# Redesigning a minibinder for the XerC core-binding domain

The target is the core-binding domain of the tyrosine recombinase XerC from Pediococcus pentosaceus.

Target sequence: MELISLFKQYLTVERQYSEKTVTAYLEDIDAFQKFLTDTGDKTDLLLVDRFDVNVYMSYLFDRHLARTSISRKVSALRSFYRFLV

Starting binder: MSEEKRRLLKVYRLLDSDGFLEFYFKYEDEAARIYRGSKSYQEFRDNLKKFLKKNGVFYDELE

In silico complex, binder last:
Amino acid sequence: MELISLFKQYLTVERQYSEKTVTAYLEDIDAFQKFLTDTGDKTDLLLVDRFDVNVYMSYLFDRHLARTSISRKVSALRSFYRFLV
Amino acid sequence: MSEEKRRLLKVYRLLDSDGFLEFYFKYEDEAARIYRGSKSYQEFRDNLKKFLKKNGVFYDELE
């Protein structure tokens, strides 16, 4: 089972988040992985370090996203790395 | 604990830390400029480290 599929199961079964929240978090993780691939030539979310996270924050602020959108993206990342540890 | 698990735990703790978002909201213009001013991912990481140090955020050099 793929890592993202396991995360979806974790959000749905263990955390019991709504379908809307689960979908939003999966989209946020996909966007993070796409950013790393496109910018850092890094596809493996297990190889991420704290500097990769800070780099992503800089990118998000350059995108002029609403603060609520940035907050949700951080929540999605937090949930993902909580799931991994 | 494996080195992979240790690294991932540090990532989780950063994302879960109080003030992580607040720091970036406070310095949002400067943070955005780091992305715009960087020509490669390695330069981006290097400039970000300088930005963090300048503003009192330190990680261990080895972790």
């Amino acid at each position: 089972m793929e890592l993202i599929s396991l995360f979806k199961q974790y959000l749905t079964v263990e955390r019991q988040y709504s379908e809307k929240t689960v979908t939003a978090y999966l989209e946020d993780i996909d966007a993070f992985q796409k950013f790393l691939t496109d910018t850092g030539d890094k596809t493996d979310l297990l190889l991420v370090d704290r500097f990769d996270v800070n780099v992503y924050m800089s990118y998000l602020f350059d995108r002029h996203l609403a603060r609520t959108s940035i907050s949700r993206k951080v929540s999605a990342l937090r949930s993902f790395y909580r799931f991994l540890v | 604990m494996s080195e992979e698990k240790r690294r991932l735990l540090k990532v989780y703790r950063l994302l879960d830390s109080d003030g992580f978002l607040e720091f970036y909201f406070k310095y949002e213009d400067e943070a955005a400029r780091i992305y715009r001013g960087s020509k490669s991912y390695q330069e981006f990481r290097d400039n970000l480290k300088k930005f963090l140090k300048k503003n009192g955020v330190f990680y261990d050099e080895l972790e």

All structures and binding effects here are predicted, not measured, and may be mistaken.

## L9M+L15V+F20K

How does the starting binder, our first incumbent, respond to L9M+L15V+F20K? The mutant is a far poorer predicted binder. In helix 2, F20 lies against the target's V53, M57 and V74, whereas lysine finds no steady partner. In helix 1, shortening L15 gives up target V53 and Y81, while M9 still meets target V85. Lost hydrophobic packing probably explains the decline.

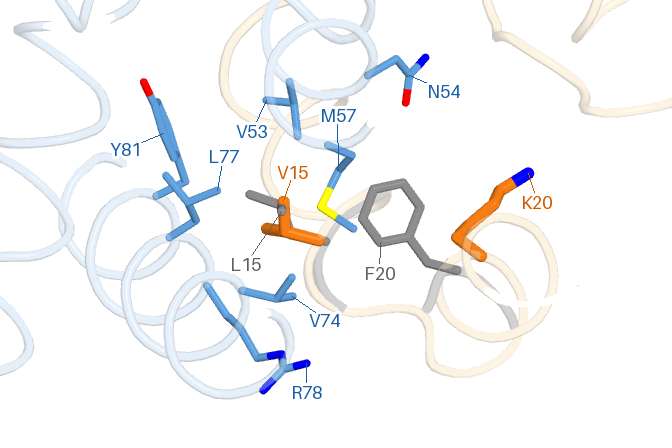
L15V and F20K near target V53, M57, V74 and Y81, with old side chains gray, new ones orange and target residues blue. Each close-up shows one of several predicted models, with close polar atoms joined by dashes; some don't hold up in repeat predictions, and the text doesn't count them.

## F20Y+E28K

What happens when F20Y+E28K adds a hydroxyl and reverses a charge in helix 2? The pair underperforms in silico. Y20 hydrogen-bonds to target N54 and keeps M57, but leaves V53 and V74. K28 retains target F61 while losing glutamate's salt bridge to R67. Either loss could outweigh the new bond.

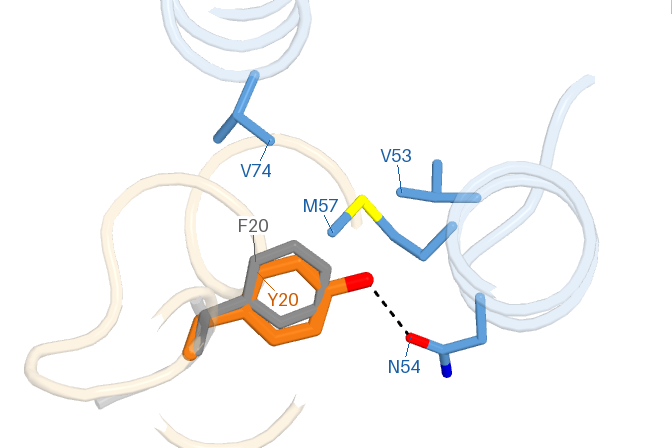
F20Y beside target V53, N54, M57 and V74.

## L8Y+I34Q+Y35I

Does L8Y+I34Q+Y35I help or hinder? It is predicted to be damaging. Y8 preserves leucine's contacts in helix 1 and adds a hydrogen bond to the target's L46 backbone. In helix 2, position 34 stays peripheral, while I35 keeps target Y59 and D62 but loses S58. Removing that ring is a plausible cost, though it is not tested alone.

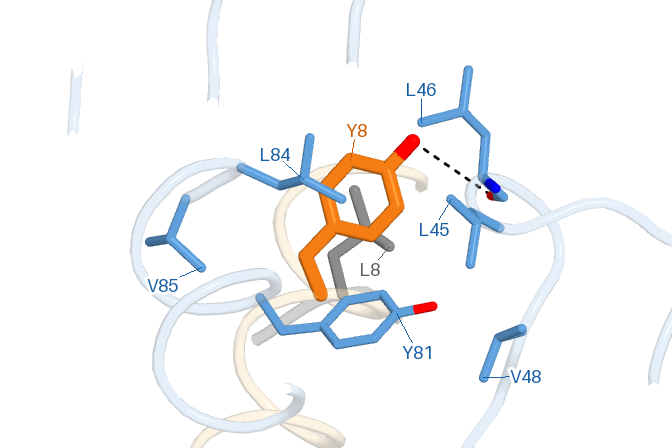
L8Y among target L46, Y81 and L84.

## L21K+Y35Q+K49Q

Where does L21K+Y35Q+K49Q stand against the incumbent? It underperforms badly in silico. Q35 holds only target Y59, giving up S58 and D62. K21 still reaches target S71 and V74, but puts a charge beside that nonpolar valine, and Q49 keeps target F51. The more polar face of helix 2 is the likeliest problem.

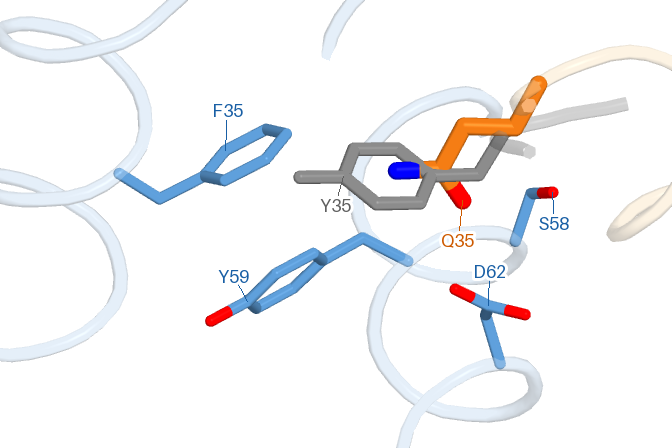
Y35Q with target F35, S58, Y59 and D62.

## Y24I+E28D+K49G

What comes of shrinking side chains with Y24I+E28D+K49G? The replacements are predicted to be tolerated, without displacing the incumbent. I24 loses the hydrogen bond to target N54 but still covers M57 and F61, and D28 preserves the salt bridge to target R67. G49 only grazes target F51. Keeping the hydrophobic contacts of helix 2 may be enough here.

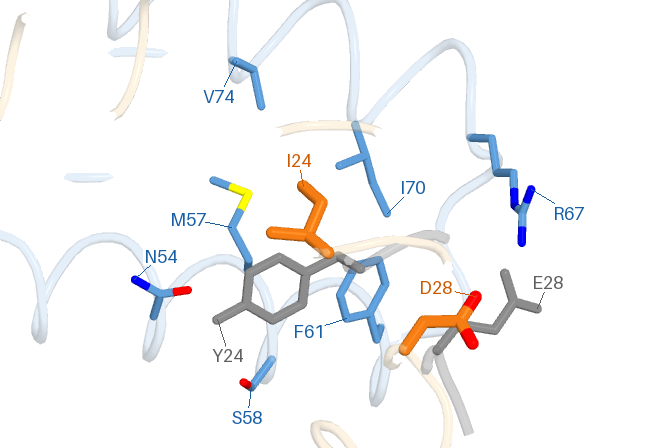
Y24I and E28D facing target N54, M57, F61 and R67.

## D16A+F20Y+Y35R

How does D16A+F20Y+Y35R fare? This mutant is a poorer predicted binder. A16 still touches target R78, but Y20 again trades target V53 and V74 for a hydrogen bond to N54. R35 lies along target Y59 and D62, forming no salt bridge and losing S58. Both original aromatic residues seem to fit better than their substitutes.

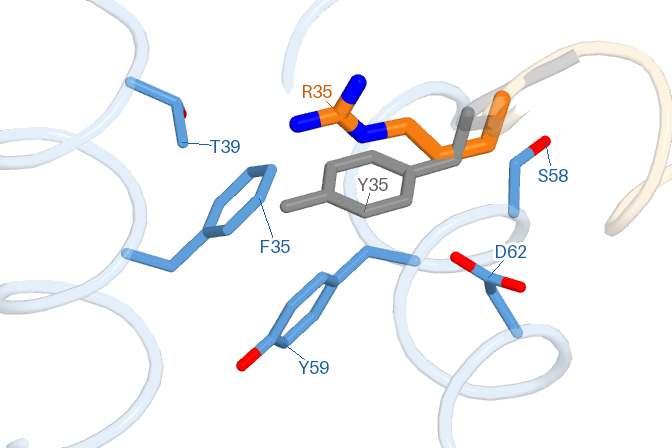
Y35R near target S58, Y59 and D62.

## V11I+F25W

Does the extra bulk of V11I+F25W make a difference? Predicted binding is essentially unchanged. In helix 1, I11 keeps target V48, D49 and Y81 while slipping off R50. In helix 2, W25 meets target F61 and R67 just as phenylalanine does. Neither larger side chain finds a new partner, and neither is retained.

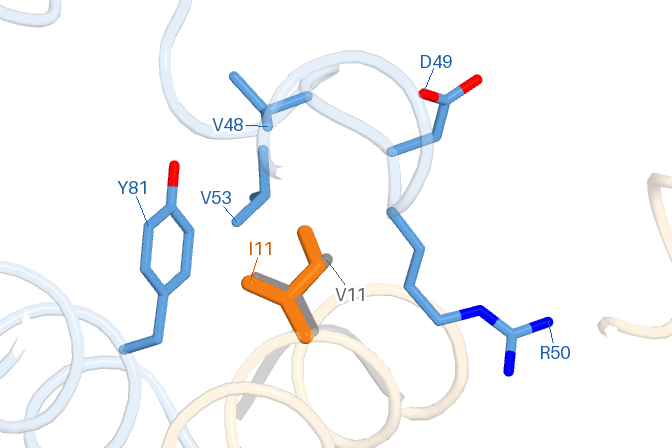
V11I amid target V48, D49, R50 and Y81.

## D16K+F20Y+Y59F

What should we expect from D16K+F20Y+Y59F? The combination is predicted to be damaging. K16 largely withdraws from target R78, perhaps through charge repulsion, and Y20 again misses the target's V53 and V74. In the binder's terminal loop, F59 lacks the hydroxyl for bonding to target N54 and also loses F51 and most of its contact with R50. All three may contribute.

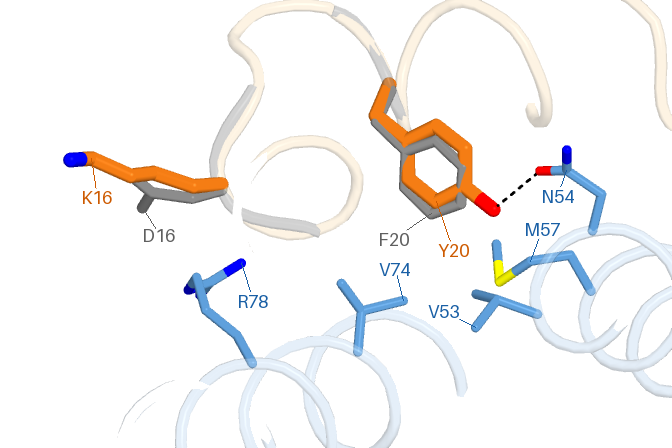
F20Y and D16K with target V53, N54, M57, V74 and R78.

## L9W+R45V

Is the binder sensitive to L9W+R45V? In silico it performs about as well as the incumbent, which stays. W9 rests against target V85 as leucine does. In helix 3, V45 surrenders salt bridges to target D49 and D52, but also removes a positive charge near K42. These effects may offset each other, or the bridges may simply contribute little.

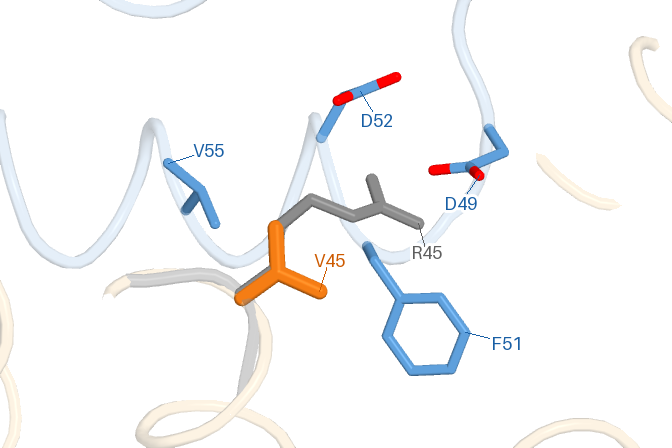
R45V opposite target D49, F51, D52 and V55.

## A32S+F44Y

What do the added hydroxyls of A32S+F44Y do? They are predicted to be tolerated, and the incumbent remains. S32 in helix 2 keeps target F61 but leaves D62. Y44 in helix 3 holds target V55 and exchanges S58 for T39. With the rest of the interface undisturbed, these shifts appear to matter little.

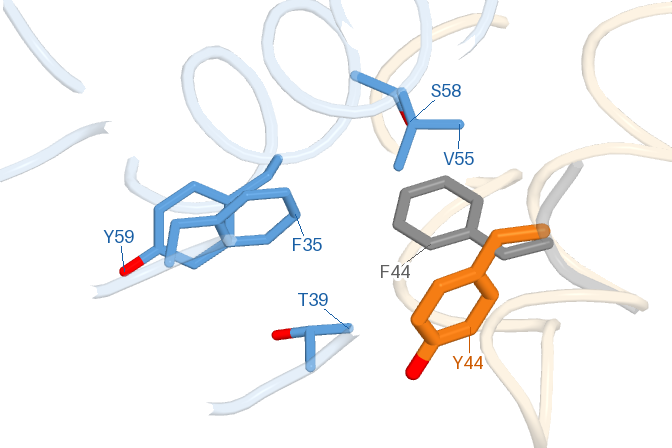
F44Y alongside target T39, V55 and S58.

## L8F+L14V+Y24F

How do the nonpolar replacements L8F+L14V+Y24F compare? Together they make a poorer predicted binder. F8 keeps target L46, Y81 and L84, but the shorter V14, also in helix 1, no longer reaches target V53. F24 retains its packing without the hydrogen bond to target N54. Since the tolerated Y24I mutant also lacks that bond, suspicion leans toward helix 1.

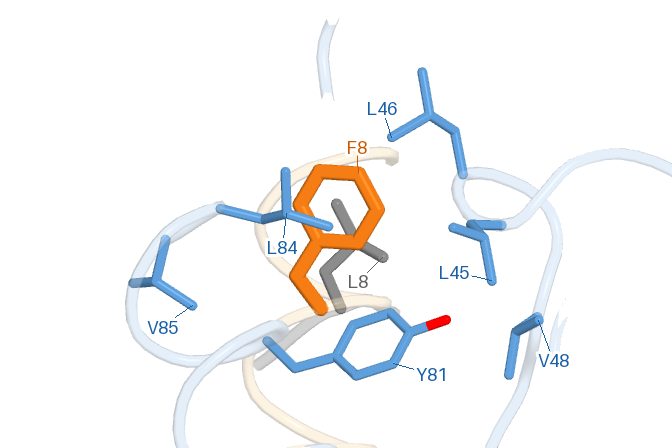
L8F next to target L46, Y81 and L84.

## L21M+E28D

Does L21M+E28D shift the balance in helix 2? The mutant is level with the incumbent in silico and is not carried forward. Flexible, nonpolar M21 leaves target S71 for M57 and I70 while keeping V74. D28 again pairs with target R67. Both replacements preserve their position's chemistry, which probably explains the tie.

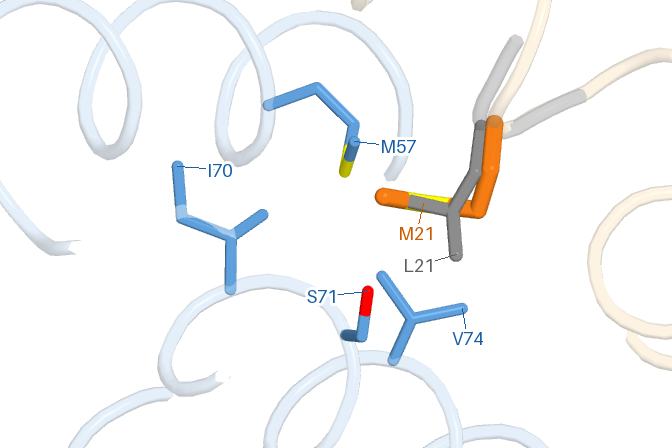
L21M among target M57, I70, S71 and V74.

## L9D+Y12W+Y59R

What is the effect of L9D+Y12W+Y59R? The mutant underperforms in silico. W12 matches tyrosine's contacts with target R78, Y81, R82 and V85, but charged D9 scarcely reaches that nonpolar valine. In the loop, R59 loses target R50, F51 and the hydrogen bond to N54. The contacts thus point toward positions 9 and 59.

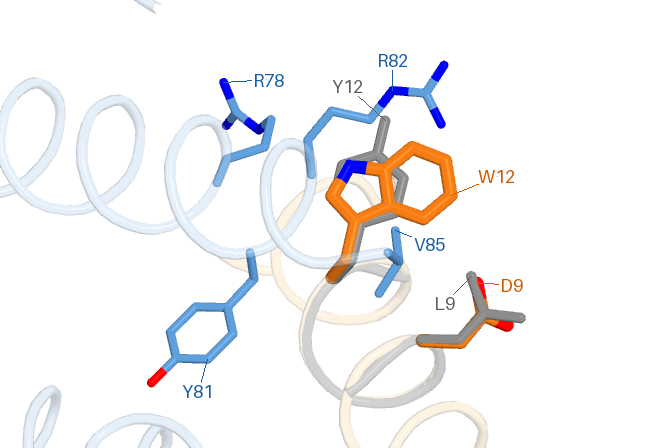
Y12W and L9D beside target R78, Y81, R82 and V85.

## V11I+E28K+R45K

How does V11I+E28K+R45K, with a replacement in each helix, turn out? It is predicted to be advantageous and becomes the incumbent. The direct contacts do not explain why: in this model I11 loses target R50, while K28 and K45 keep target F61 and F51, respectively, without their predecessors' salt bridges.

Small adjustments elsewhere may help, as binder Y24 bonds to the target's N54 backbone and binder F25 reaches target I70. Those contacts also appear in poorer mutants, however, and no single replacement can take the credit.

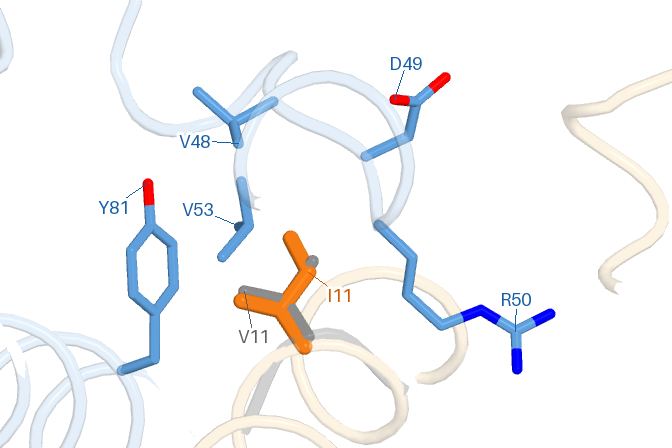
V11I with target V48, D49, R50, V53 and Y81.

## F44K+L52F

What follows when F44K+L52F is added in helix 3? This mutant outperforms the incumbent in silico, so both replacements are carried forward. K44 keeps target V55 but loses S58, and F52 keeps target N54 but loses F51. Meanwhile, binder F20 and L21 regain target V74, which they had left in the previous model. Better seating of helix 2 is a possible, indirect explanation.

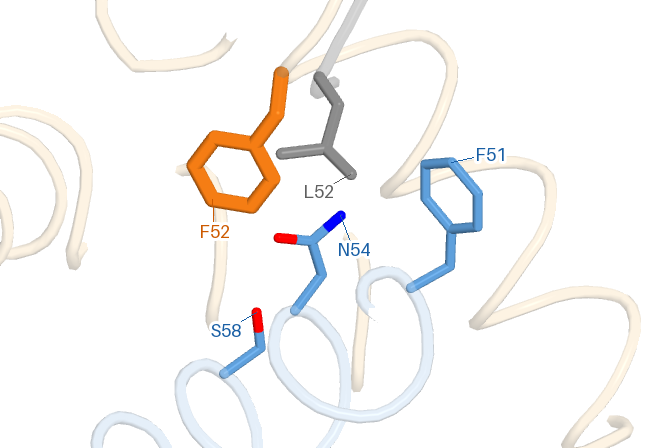
L52F near target F51, N54 and S58.

## K10Y+Y35K

What happens when lysine and tyrosine trade places in K10Y+Y35K? The swap is predicted to be severely damaging. Y10 removes a like charge beside target R50, and K35 gains a salt bridge to target D62, both attractive on paper. Yet K35 loses the ring's contacts with target V55 and Y59. As with earlier replacements here, broad aromatic packing seems hard to make up for.

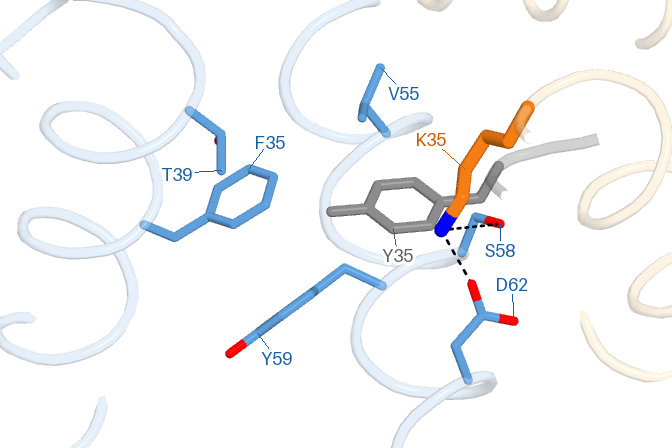
Y35K facing target V55, S58, Y59 and D62.

## Y41F+Y59F

Does removing hydroxyls through Y41F+Y59F matter? The result is a poorer predicted binder. F41 in helix 3 keeps its packing and adds target L36, but cannot hydrogen-bond to D52. F59 loses both the bond to target N54 and its contact with F51. At least one hydroxyl appears useful, and the earlier losses at position 59 make it a good candidate.

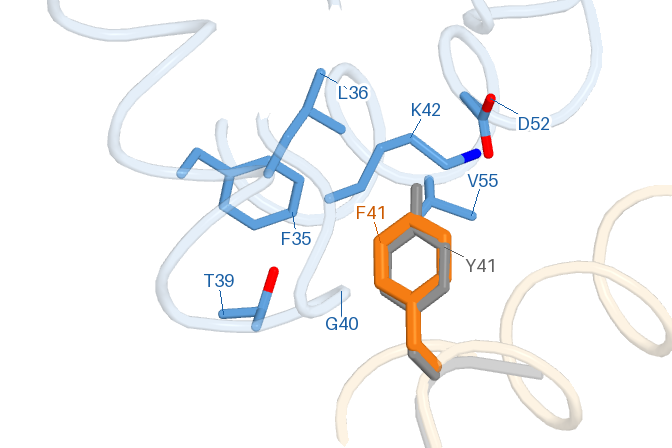
Y41F among target F35, L36, T39, D52 and V55.

## K10W+L15E+K49V

How does K10W+L15E+K49V measure up? It underperforms by a wide margin in silico. E15 abandons leucine's contacts with target L77 and R78, W10 leaves target R50 and only brushes V53, and V49 keeps target F51. Binder L8 and I11 lose contacts too, suggesting that a charge at hydrophobic position 15 may unsettle helix 1.

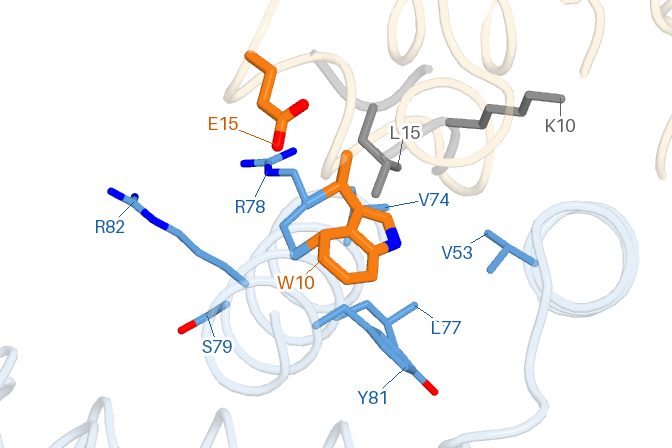
K10W and L15E near target V53, L77, R78 and Y81, with the old binder overlaid on the new pose.

## The resulting design and what the target favors

The best design carries V11I+E28K+F44K+R45K+L52F. It is a far better predicted binder than the start, with a confidently modelled interface.

Final binder: MSEEKRRLLKIYRLLDSDGFLEFYFKYKDEAARIYRGSKSYQEKKDNLKKFFKKNGVFYDELE

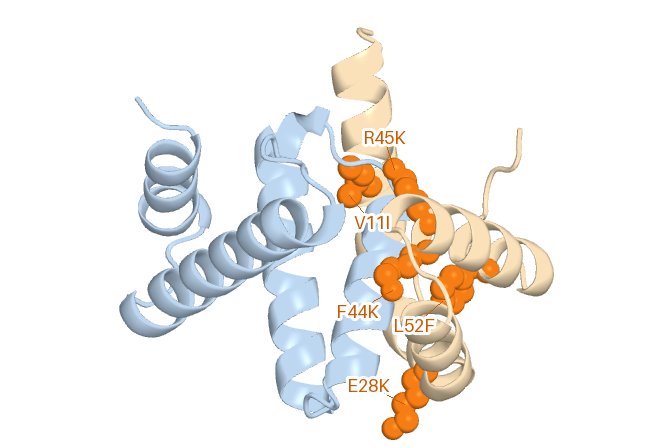
The final complex, with the target pale blue, the binder pale orange and side chains that differ from the start as orange spheres.

The predictions favor a hydrophobic face across helices 1 and 2, although every positional preference is inferred from grouped replacements. Binder L8, I11 and Y12 gather around target Y81, and binder L15 meets target L77 and R78. Binder F20 covers target V53, M57 and V74, supported by a nonpolar residue at 21 and by hydrophobic side chains at 24 and 25 against target F61.

Tyrosine is favored at binder positions 35, 41 and 59. The first spreads over target V55, S58, Y59 and D62, while the others hydrogen-bond to target D52 and N54, respectively. Lysines at 28, 44 and 45 and phenylalanine at 52 suit the best design in combination. Salt bridges are a weak guide: K45 pairs with target D49 and D52 in the final model, yet a mutant lacking those pairs is predicted to be tolerated.

The predictions argue against shortening or charging L15, adding polarity at F20, and replacing Y35 or Y59. More tentatively, they disfavor an aromatic ring at 8, a shorter side chain at 14 and a charge at 9 or 21.